Interviewer: The target is a DNA-binding response regulator from Cyanophyceae, possibly a single domain of it.

Target sequence: MKSNKTQQEFYCRDLRSNQYPFHLSHREQEVLKLLVEGHSNSEMATLLHLSVSTIKTYIRSLMNKFAVEHRIQIAVFAVRHQMVE

Starting antibody Fv, numbered sequentially along each chain: VH: EVQLQESGPSLVKPSQTLSLTCSVTGDSVTSNLWSWIRKFPGNKLEYMGYIDDEGDINYHPSLKSRISITRDTSKNQYYLQLNSVTTEDTATYYCARGDMDYWGQGTSVTVSS VL: DIVLTQSPATLSVTPGDSVSLSCRASQSVEDHLHWYQQKSHESPRLLIKYATTRQSGIPSRFSGSGSGTDFTLSINSVETEDFGMYFCQQELGDALTFGGGTKLEIK

Modelled complex:
């Protein structure tokens, strides 16, 4: 079930970690921020001192946790739910 | 419904190349991450590698010198090639989709003279 | 490579028992730890993803816990269809690896 549609009553103004069915690790939060800022996988890998393969793993984790199918939807989800500045 | 089906030889001689095909229906080989996994006698699983939606490859380090994973988008198939096999490569080989939520049924491969 | 050590190697139980299976990682995998079941003559089946999230269609008697390096799969009131192999798997970093497995068998 896609969480964006069924979960629009998620608290857009209030991100409490235990109100979502998932928790983001520190690395996932860092990748999320850079992804929303529009960085490529190669740029994120350089900035975080990780391999591109590891960045892709975090992106797949974010898609799974947000229940979205495409990379751009990660950014949309994060902005809509005020998970990034 | 996503379905994966392995095909290829069941018997390969030592020093030859093992070539397997995974045929995918219900999804595109360009829209996800596609993996090869094998199970040895004794129930040990080894993740062999993947090809992702961008065509990027990741191989298990112990196999890196002799493994190749490729795809053919027109046939919606992806492939495993394992060079210079020995009897230690005898296993059941599986293809699987990215989250490993869909697996093929597996194909048994014996490496023997 | 991140090594996953599963214990015990074999667990003999009677249906109705509750059990815990352990998976320990050689370095932190955060919550990027998944659990699979494989019954005889079947393909592996994903049970738990990201340490704690039950895959759709998996009975509620299965649950996962842990993070970092120590992970547990719990089965409340084992049923006869639960016997088989259980594997943990991590996907953090470049080399994806499986644990050695735990065999759940009838006593």
């Amino acid at each position: 079930m896609k969480s964006n549609k069924t979960q629009q009553e998620f608290y857009c103004r209030d991100l409490r970690s235990n109100q979502y069915p998932f928790h983001l690790s520190h690395r996932e939060q860092e990748v999320l921020k850079l992804l929303v800022e529009g960085h490529s996988n190669s740029e994120m890998a350089t900035l975080l001192h990780l391999s591109v393969s590891t960045i892709k793993t975090y992106i797949r984790s974010l898609m799974n946790k947000f229940a979205v199918e495409h990379r751009i939807q990660i950014a949309v989800f994060a902005v809509r739910h005020q998970m990034v500045e | 419904e996503v379905q994966l089906q392995e095909s290829g030889p069941s018997l390969v001689k030592p020093s030859q190349t093992l070539s397997l095909t995974c045929s995918v229906t219900g999804d595109s080989v360009t829209s996800n991450l596609w993996s090869w996994i094998r199970k040895f006698p004794g129930n040990k699983l080894e993740y062999m590698g993947y090809i992702d939606d961008e065509g990027d490859i990741n191989y298990h380090p112990s196999l890196k010198s002799r493994i190749s994973i490729t795809r053919d988008t027109s046939k919606n198939q992806y492939y495993l090639q394992l060079n210079s096999v020995t009897t230690e490569d005898t296993a059941t080989y599986y293809c699987a989709r990215g989250d490993m939520d869909y697996w093929g049924q597996g194909t048994s491969v014996t490496v023997s003279s | 490579d991140i090594v996953l050590t599963q214990s015990p190697a074999t667990l003999s139980v009677t249906p109705g028992d509750s059990v815990s299976l352990s998976c320990r990682a050689s370095q932190s995998v955060e919550d990027h730890l998944h659990w699979y079941q494989q019954k005889s003559h079947e393909s592996p089946r994903l049970l738990i993803k990201y340490a704690t999230t039950r895959q759709s269609g998996i009975p509620s008697r299965f649950s996962g816990s842990g993070s970092g390096t120590d992970f547990t799969l719990s089965i409340n009131s084992v049923e006869t269809e639960d016997f088989g192999m259980y594997f943990c798997q991590q996907e953090l970093g470049d080399a994806l690896t499986f644990g050695g497995g735990t065999k759940l068998e009838i006593k």

Designer: None of these binders has been made or tested, so every structure and outcome is a prediction.

Interviewer: The first round is VH Asp52Glu, in CDR-H2. How does it fare?

Designer: It scores far below the starting design, which remains our template. Asp52 forms a salt bridge with target Lys56, while the variant has no reliable pose. Glutamate keeps the charge but adds a carbon, so reach probably matters here.

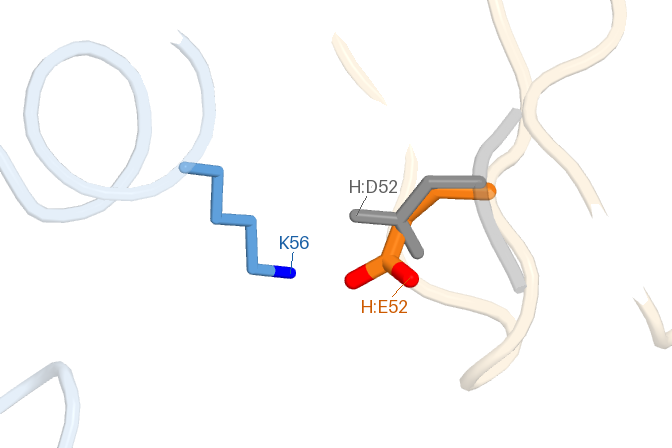
VH Asp52Glu near target Lys56, with the old side chain gray, the new one orange and target residues blue. Here and below, any dashes link polar atoms that lie close in one sampled model; a bond that most other predictions lack is treated as absent in the text.

Interviewer: What about VL Asp31Ser + Lys49Arg?

Designer: The pair falls far below the template. Asp31 in CDR-L1 bridges to target Lys65, despite lying near the like-charged Glu28, and framework Lys49 hydrogen-bonds to target Asn64. Serine cannot form that bridge, but with no dependable pose I can't apportion the blame.

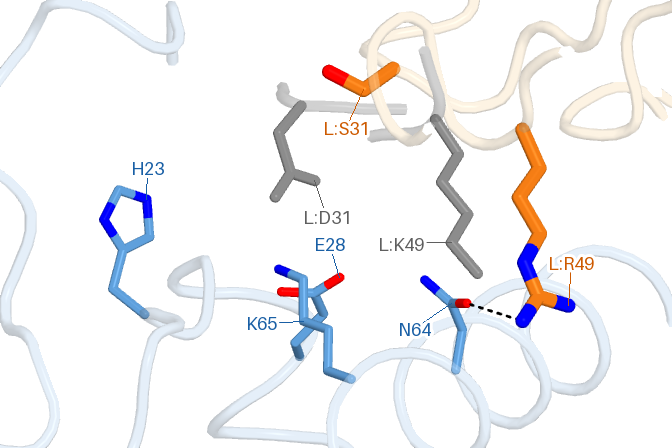
VL Asp31Ser + Lys49Arg near target Glu28, Asn64 and Lys65.

Interviewer: And VH Glu54Lys + VL Glu30Tyr + Leu92Val + Asp94Tyr?

Designer: That scores below the template, and its placement is uncertain. Originally, Glu54 pairs with target Lys56, Glu30 hydrogen-bonds to target Ser25 and Tyr58, Leu92 rests against that tyrosine, and Asp94 bonds to target Ser51. Three acids go at once, and the new lysine may repel Lys56.

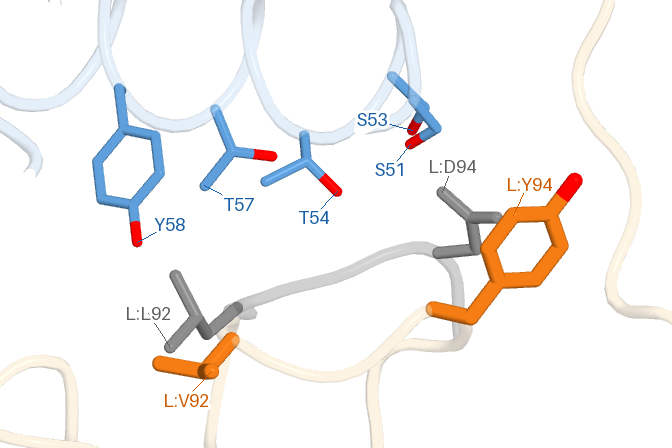
VL Leu92Val + Asp94Tyr near target Ser51, Thr54 and Tyr58.

Interviewer: What does VL Tyr50Ala do?

Designer: It lands far below the template. This CDR-L2 ring lies across target Ser61, Asn64 and Lys65. The variant can't be placed with confidence, plausibly because a methyl group covers so little of that helix.

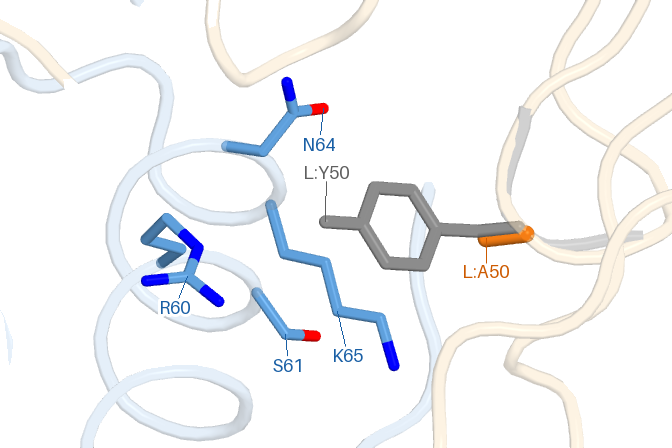
VL Tyr50Ala near target Ser61, Asn64 and Lys65.

Interviewer: How about VH Leu33Phe, in CDR-H1?

Designer: It scores above the template and replaces it. Both side chains pack against target Arg60, and a flat ring may suit arginine's planar, charged tip better. The gain comes even though VL Asp94 loses its hydrogen bond to target Ser51.

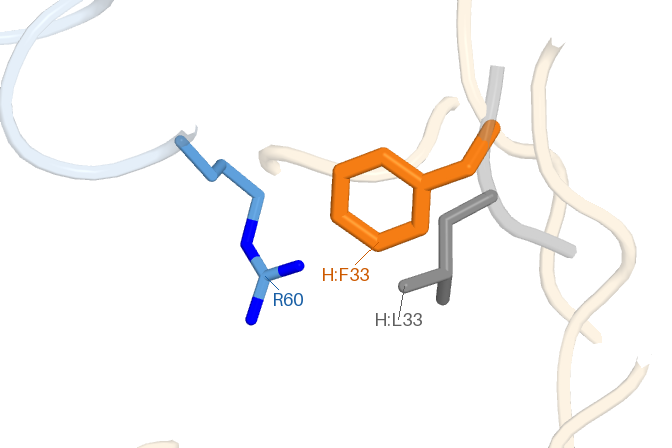
VH Leu33Phe beside target Arg60.

Interviewer: What happens with VL His32Phe?

Designer: The design drops far below the template. His32 in CDR-L1 both hydrogen-bonds to target Glu28 and packs against target Tyr58. Phenylalanine offers a ring but no hydrogen-bond donor, which may be why no convincing pose emerges.

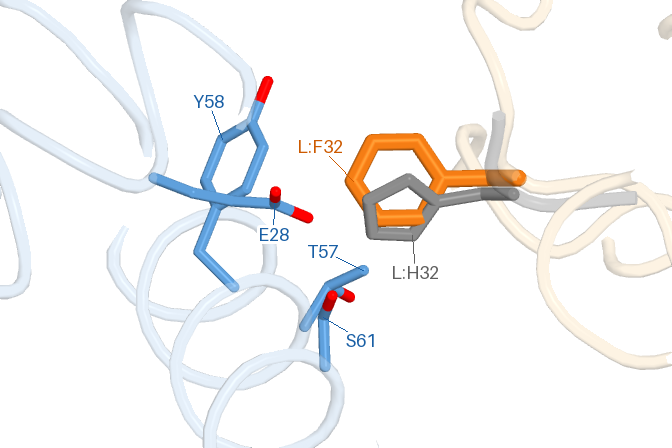
VL His32Phe near target Glu28 and Tyr58.

Interviewer: And VL Asp94Ile, in CDR-L3?

Designer: It comes in below the template, with no trustworthy pose. Asp94 now only grazes target Ser51 and Thr54, so lost contacts explain little. A hydrophobic side chain may sit poorly beside those hydroxyls.

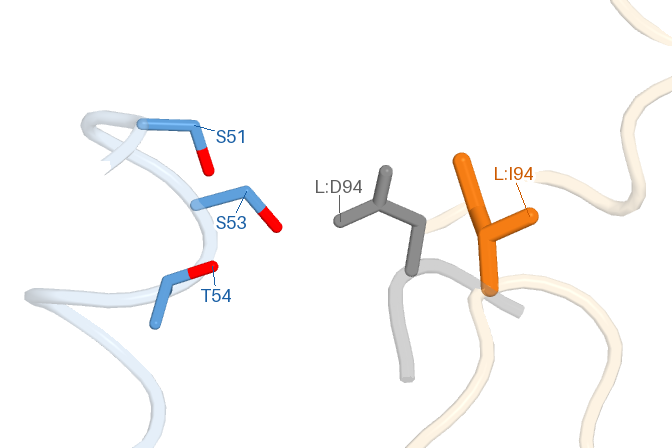
VL Asp94Ile near target Ser51 and Thr54.

Interviewer: Where does VH Asp99Ser come out?

Designer: Below the template. Either residue at this CDR-H3 position only brushes target Asn64. Elsewhere, VH Glu54 loses its bridge to target Lys56 and VL Glu30 its bond to target Ser25, so the cost may be indirect.

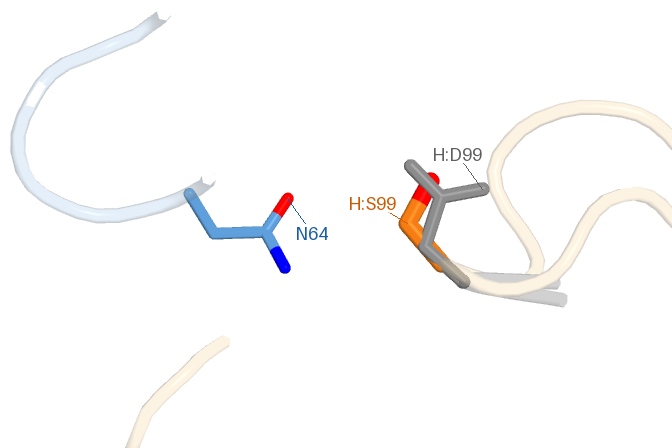
VH Asp99Ser near target Asn64.

Interviewer: What of VH Glu54Asp + VL Glu91Asp?

Designer: Together they score above the template, and both carry forward. VH Asp54 keeps the salt bridge to target Lys56. In CDR-L3, Glu91 had bridged to target Arg60, whereas Asp91 just skims target Thr57. The contacts don't explain the gain, and neither swap can take sole credit.

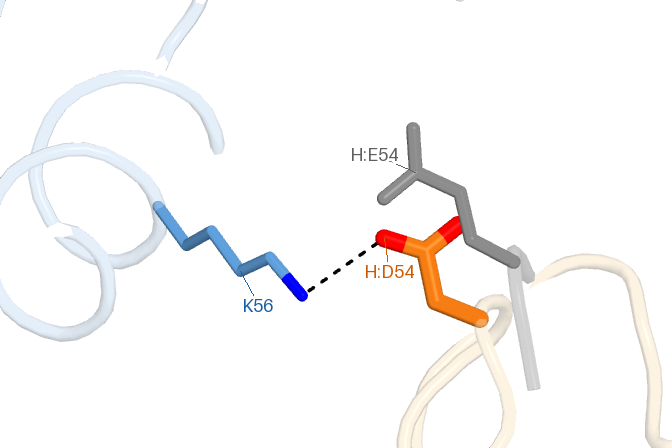
VH Glu54Asp beside target Lys56.

Interviewer: Then VH Phe33Tyr + Asp99Gly + VL His32Asn + Tyr50Arg?

Designer: This set scores far below the template and has no clear pose. It alters Phe33's packing on target Arg60 and removes the hydrogen bond Asp99 now makes to target Asn64. It also removes both VL rings whose earlier replacements were costly, which may be explanation enough.

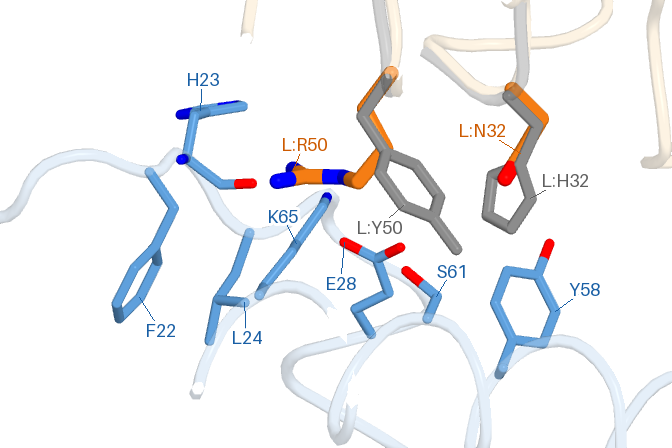
VL His32Asn + Tyr50Arg near target Glu28, Tyr58, Ser61 and Lys65.

Interviewer: How does VH Asp52Tyr + Asp54Asn + Asp56Ser + VL Asp31Ala do?

Designer: It ends up far below the template. The three VH aspartates all bridge to target Lys56, and VL Asp31 to target Lys65. Neutral replacements cannot balance those lysines, a likely reason the model finds no secure placement.

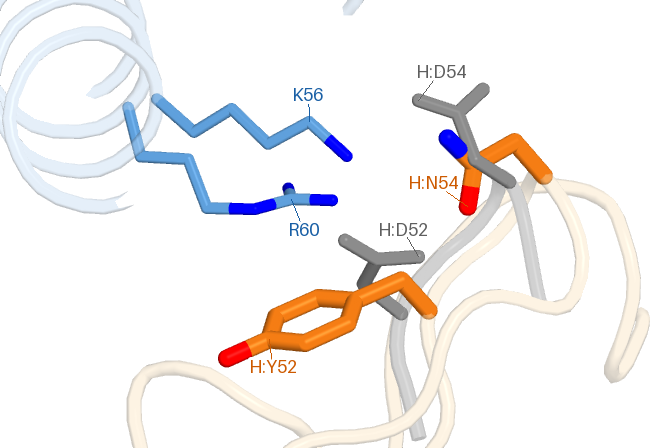
VH Asp52Tyr + Asp54Asn near target Lys56 and Arg60.

Interviewer: And VH Tyr50Gln + VL Glu30Ile?

Designer: They score far below the template, leaving the pose unresolved. VH Tyr50 in CDR-H2 has only a glancing contact with target Ser53 here, while Glu30 hydrogen-bonds and packs against target Tyr58. Isoleucine cannot make that bond, though either swap could be responsible.

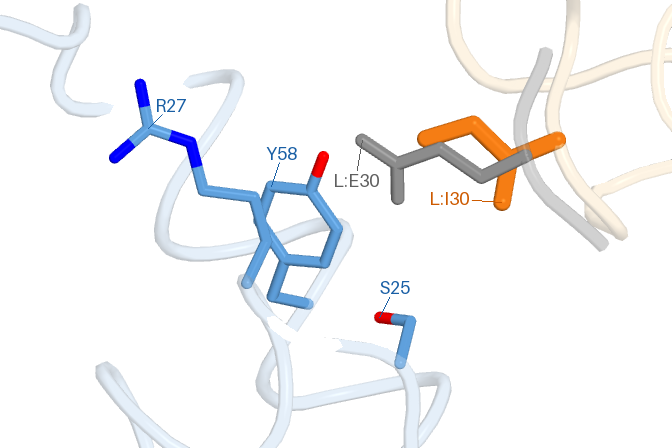
VL Glu30Ile near target Ser25, Arg27 and Tyr58.

Interviewer: What about VH Asn32Arg + Tyr50Leu + Asp53Met + Asp54His?

Designer: That combination sits far below the template, without a credible pose. Asn32 and Asp53 have no stable target contact, and Tyr50 hardly meets target Ser53, but Asp54 bridges to target Lys56. Removing two acids and adding arginine probably ill suits this basic patch.

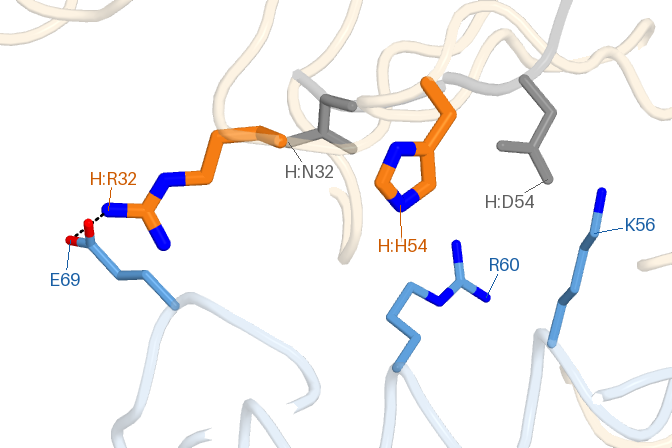
VH Asn32Arg + Asp54His near target Lys56, Arg60 and Glu69.

Interviewer: How do VH Ile57Thr + Asp99Ile + VL Gln55Glu + Leu96Arg fare?

Designer: They score above the template, and all four are kept. Arg96 in CDR-L3 reaches target Thr57 with a hydrogen bond, where leucine had no lasting contact, and VH Tyr50 regains a bond to target Ser53. Ile99 gives up the bond to target Asn64 and only brushes it. VH 57 and VL 55 make no consistent contact before or after. The new bonds may outweigh the lost one, but no swap is isolated.

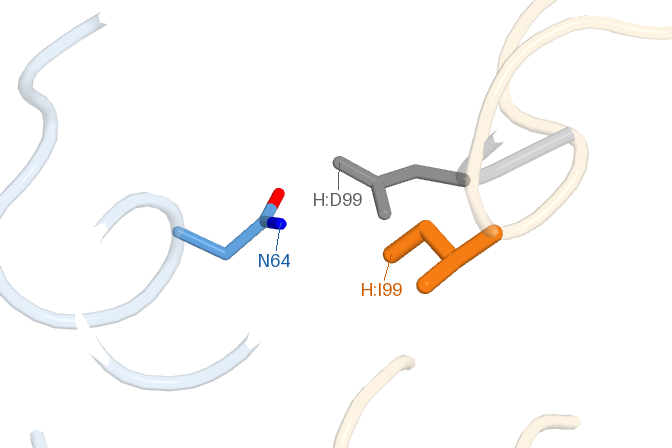
VH Asp99Ile near target Asn64.

Interviewer: And VH Phe33Leu + VL Lys49Asp?

Designer: The result is far below the template, with a doubtful pose. Phe33 packs against target Arg60, and returning to leucine undoes an earlier gain. Lys49 no longer holds a steady target contact, but reversing its charge could disturb nearby residues. Both may contribute.

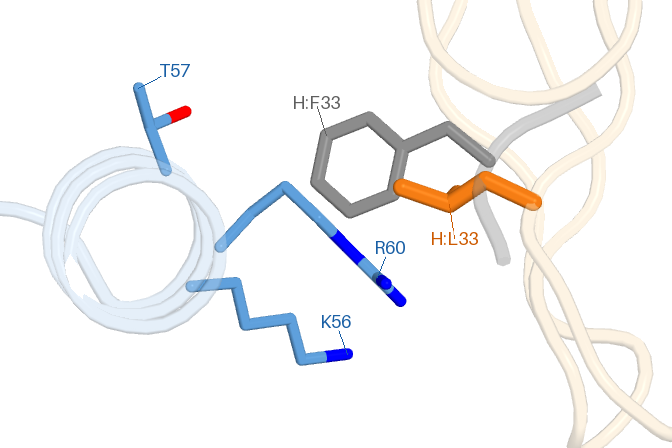
VH Phe33Leu near target Lys56, Thr57 and Arg60.

Interviewer: What does VH Met100Leu do?

Designer: It scores above the template and takes its place. Neither residue at this CDR-H3 position makes steady contact with the target, and VH Phe33 stops packing against target Arg60. The contacts don't account for the gain, though leucine might support the loop differently.

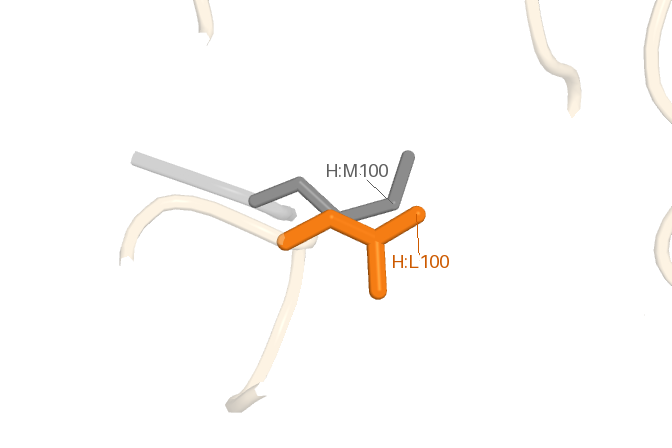
VH Met100Leu, with no target residue close enough to be drawn.

Interviewer: And VH Asp54Pro?

Designer: It scores far below the template. Aspartate's salt bridge to target Lys56 gives way to a faint touch from proline. The missing charge is the likely cause, though proline may also constrain the loop.

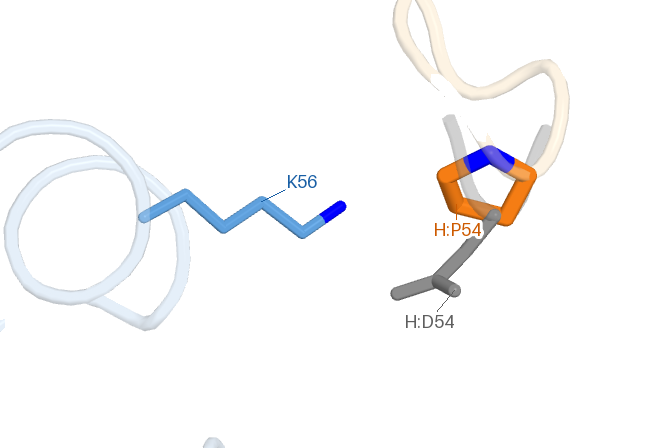
VH Asp54Pro beside target Lys56.

Interviewer: Which design comes out best overall?

Designer: The template carrying VH Leu33Phe + Glu54Asp + Ile57Thr + Asp99Ile + Met100Leu + VL Gln55Glu + Glu91Asp + Leu96Arg. It scores far above the start, and its predicted interface is confident.

Its sequence is: VH: EVQLQESGPSLVKPSQTLSLTCSVTGDSVTSNFWSWIRKFPGNKLEYMGYIDDDGDTNYHPSLKSRISITRDTSKNQYYLQLNSVTTEDTATYYCARGILDYWGQGTSVTVSS VL: DIVLTQSPATLSVTPGDSVSLSCRASQSVEDHLHWYQQKSHESPRLLIKYATTRESGIPSRFSGSGSGTDFTLSINSVETEDFGMYFCQQDLGDARTFGGGTKLEIK

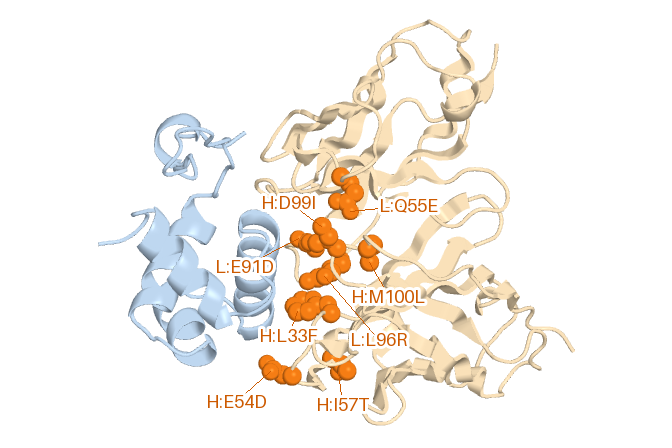
The whole final complex, with the target pale blue, the binder pale orange and side chains that differ from the start as orange spheres.

Interviewer: So what does this target want from a binder?

Designer: The predictions favor acids facing its lysines: aspartates at VH 52, 54 and 56 around target Lys56, and at VL 31 opposite target Lys65. They favor phenylalanine at VH 33, which ends up against target Lys56, while VH Ser31's backbone and VH Asn32 hydrogen-bond to target Arg60.

Target Tyr58 is surrounded by VL Glu30, His32 and Leu92, with the histidine also bonding to target Glu28. VL Tyr50 covers target Ser61, Asn64 and Lys65. VH Tyr50 and VL Arg96 add hydrogen bonds to target Ser53 and Thr57, though neither was varied alone.

The predictions argue against lengthening VH Asp52, removing the acids around target Lys56, trimming VL Tyr50, taking the polar atoms out of VL His32's ring, or making VL 94 hydrophobic.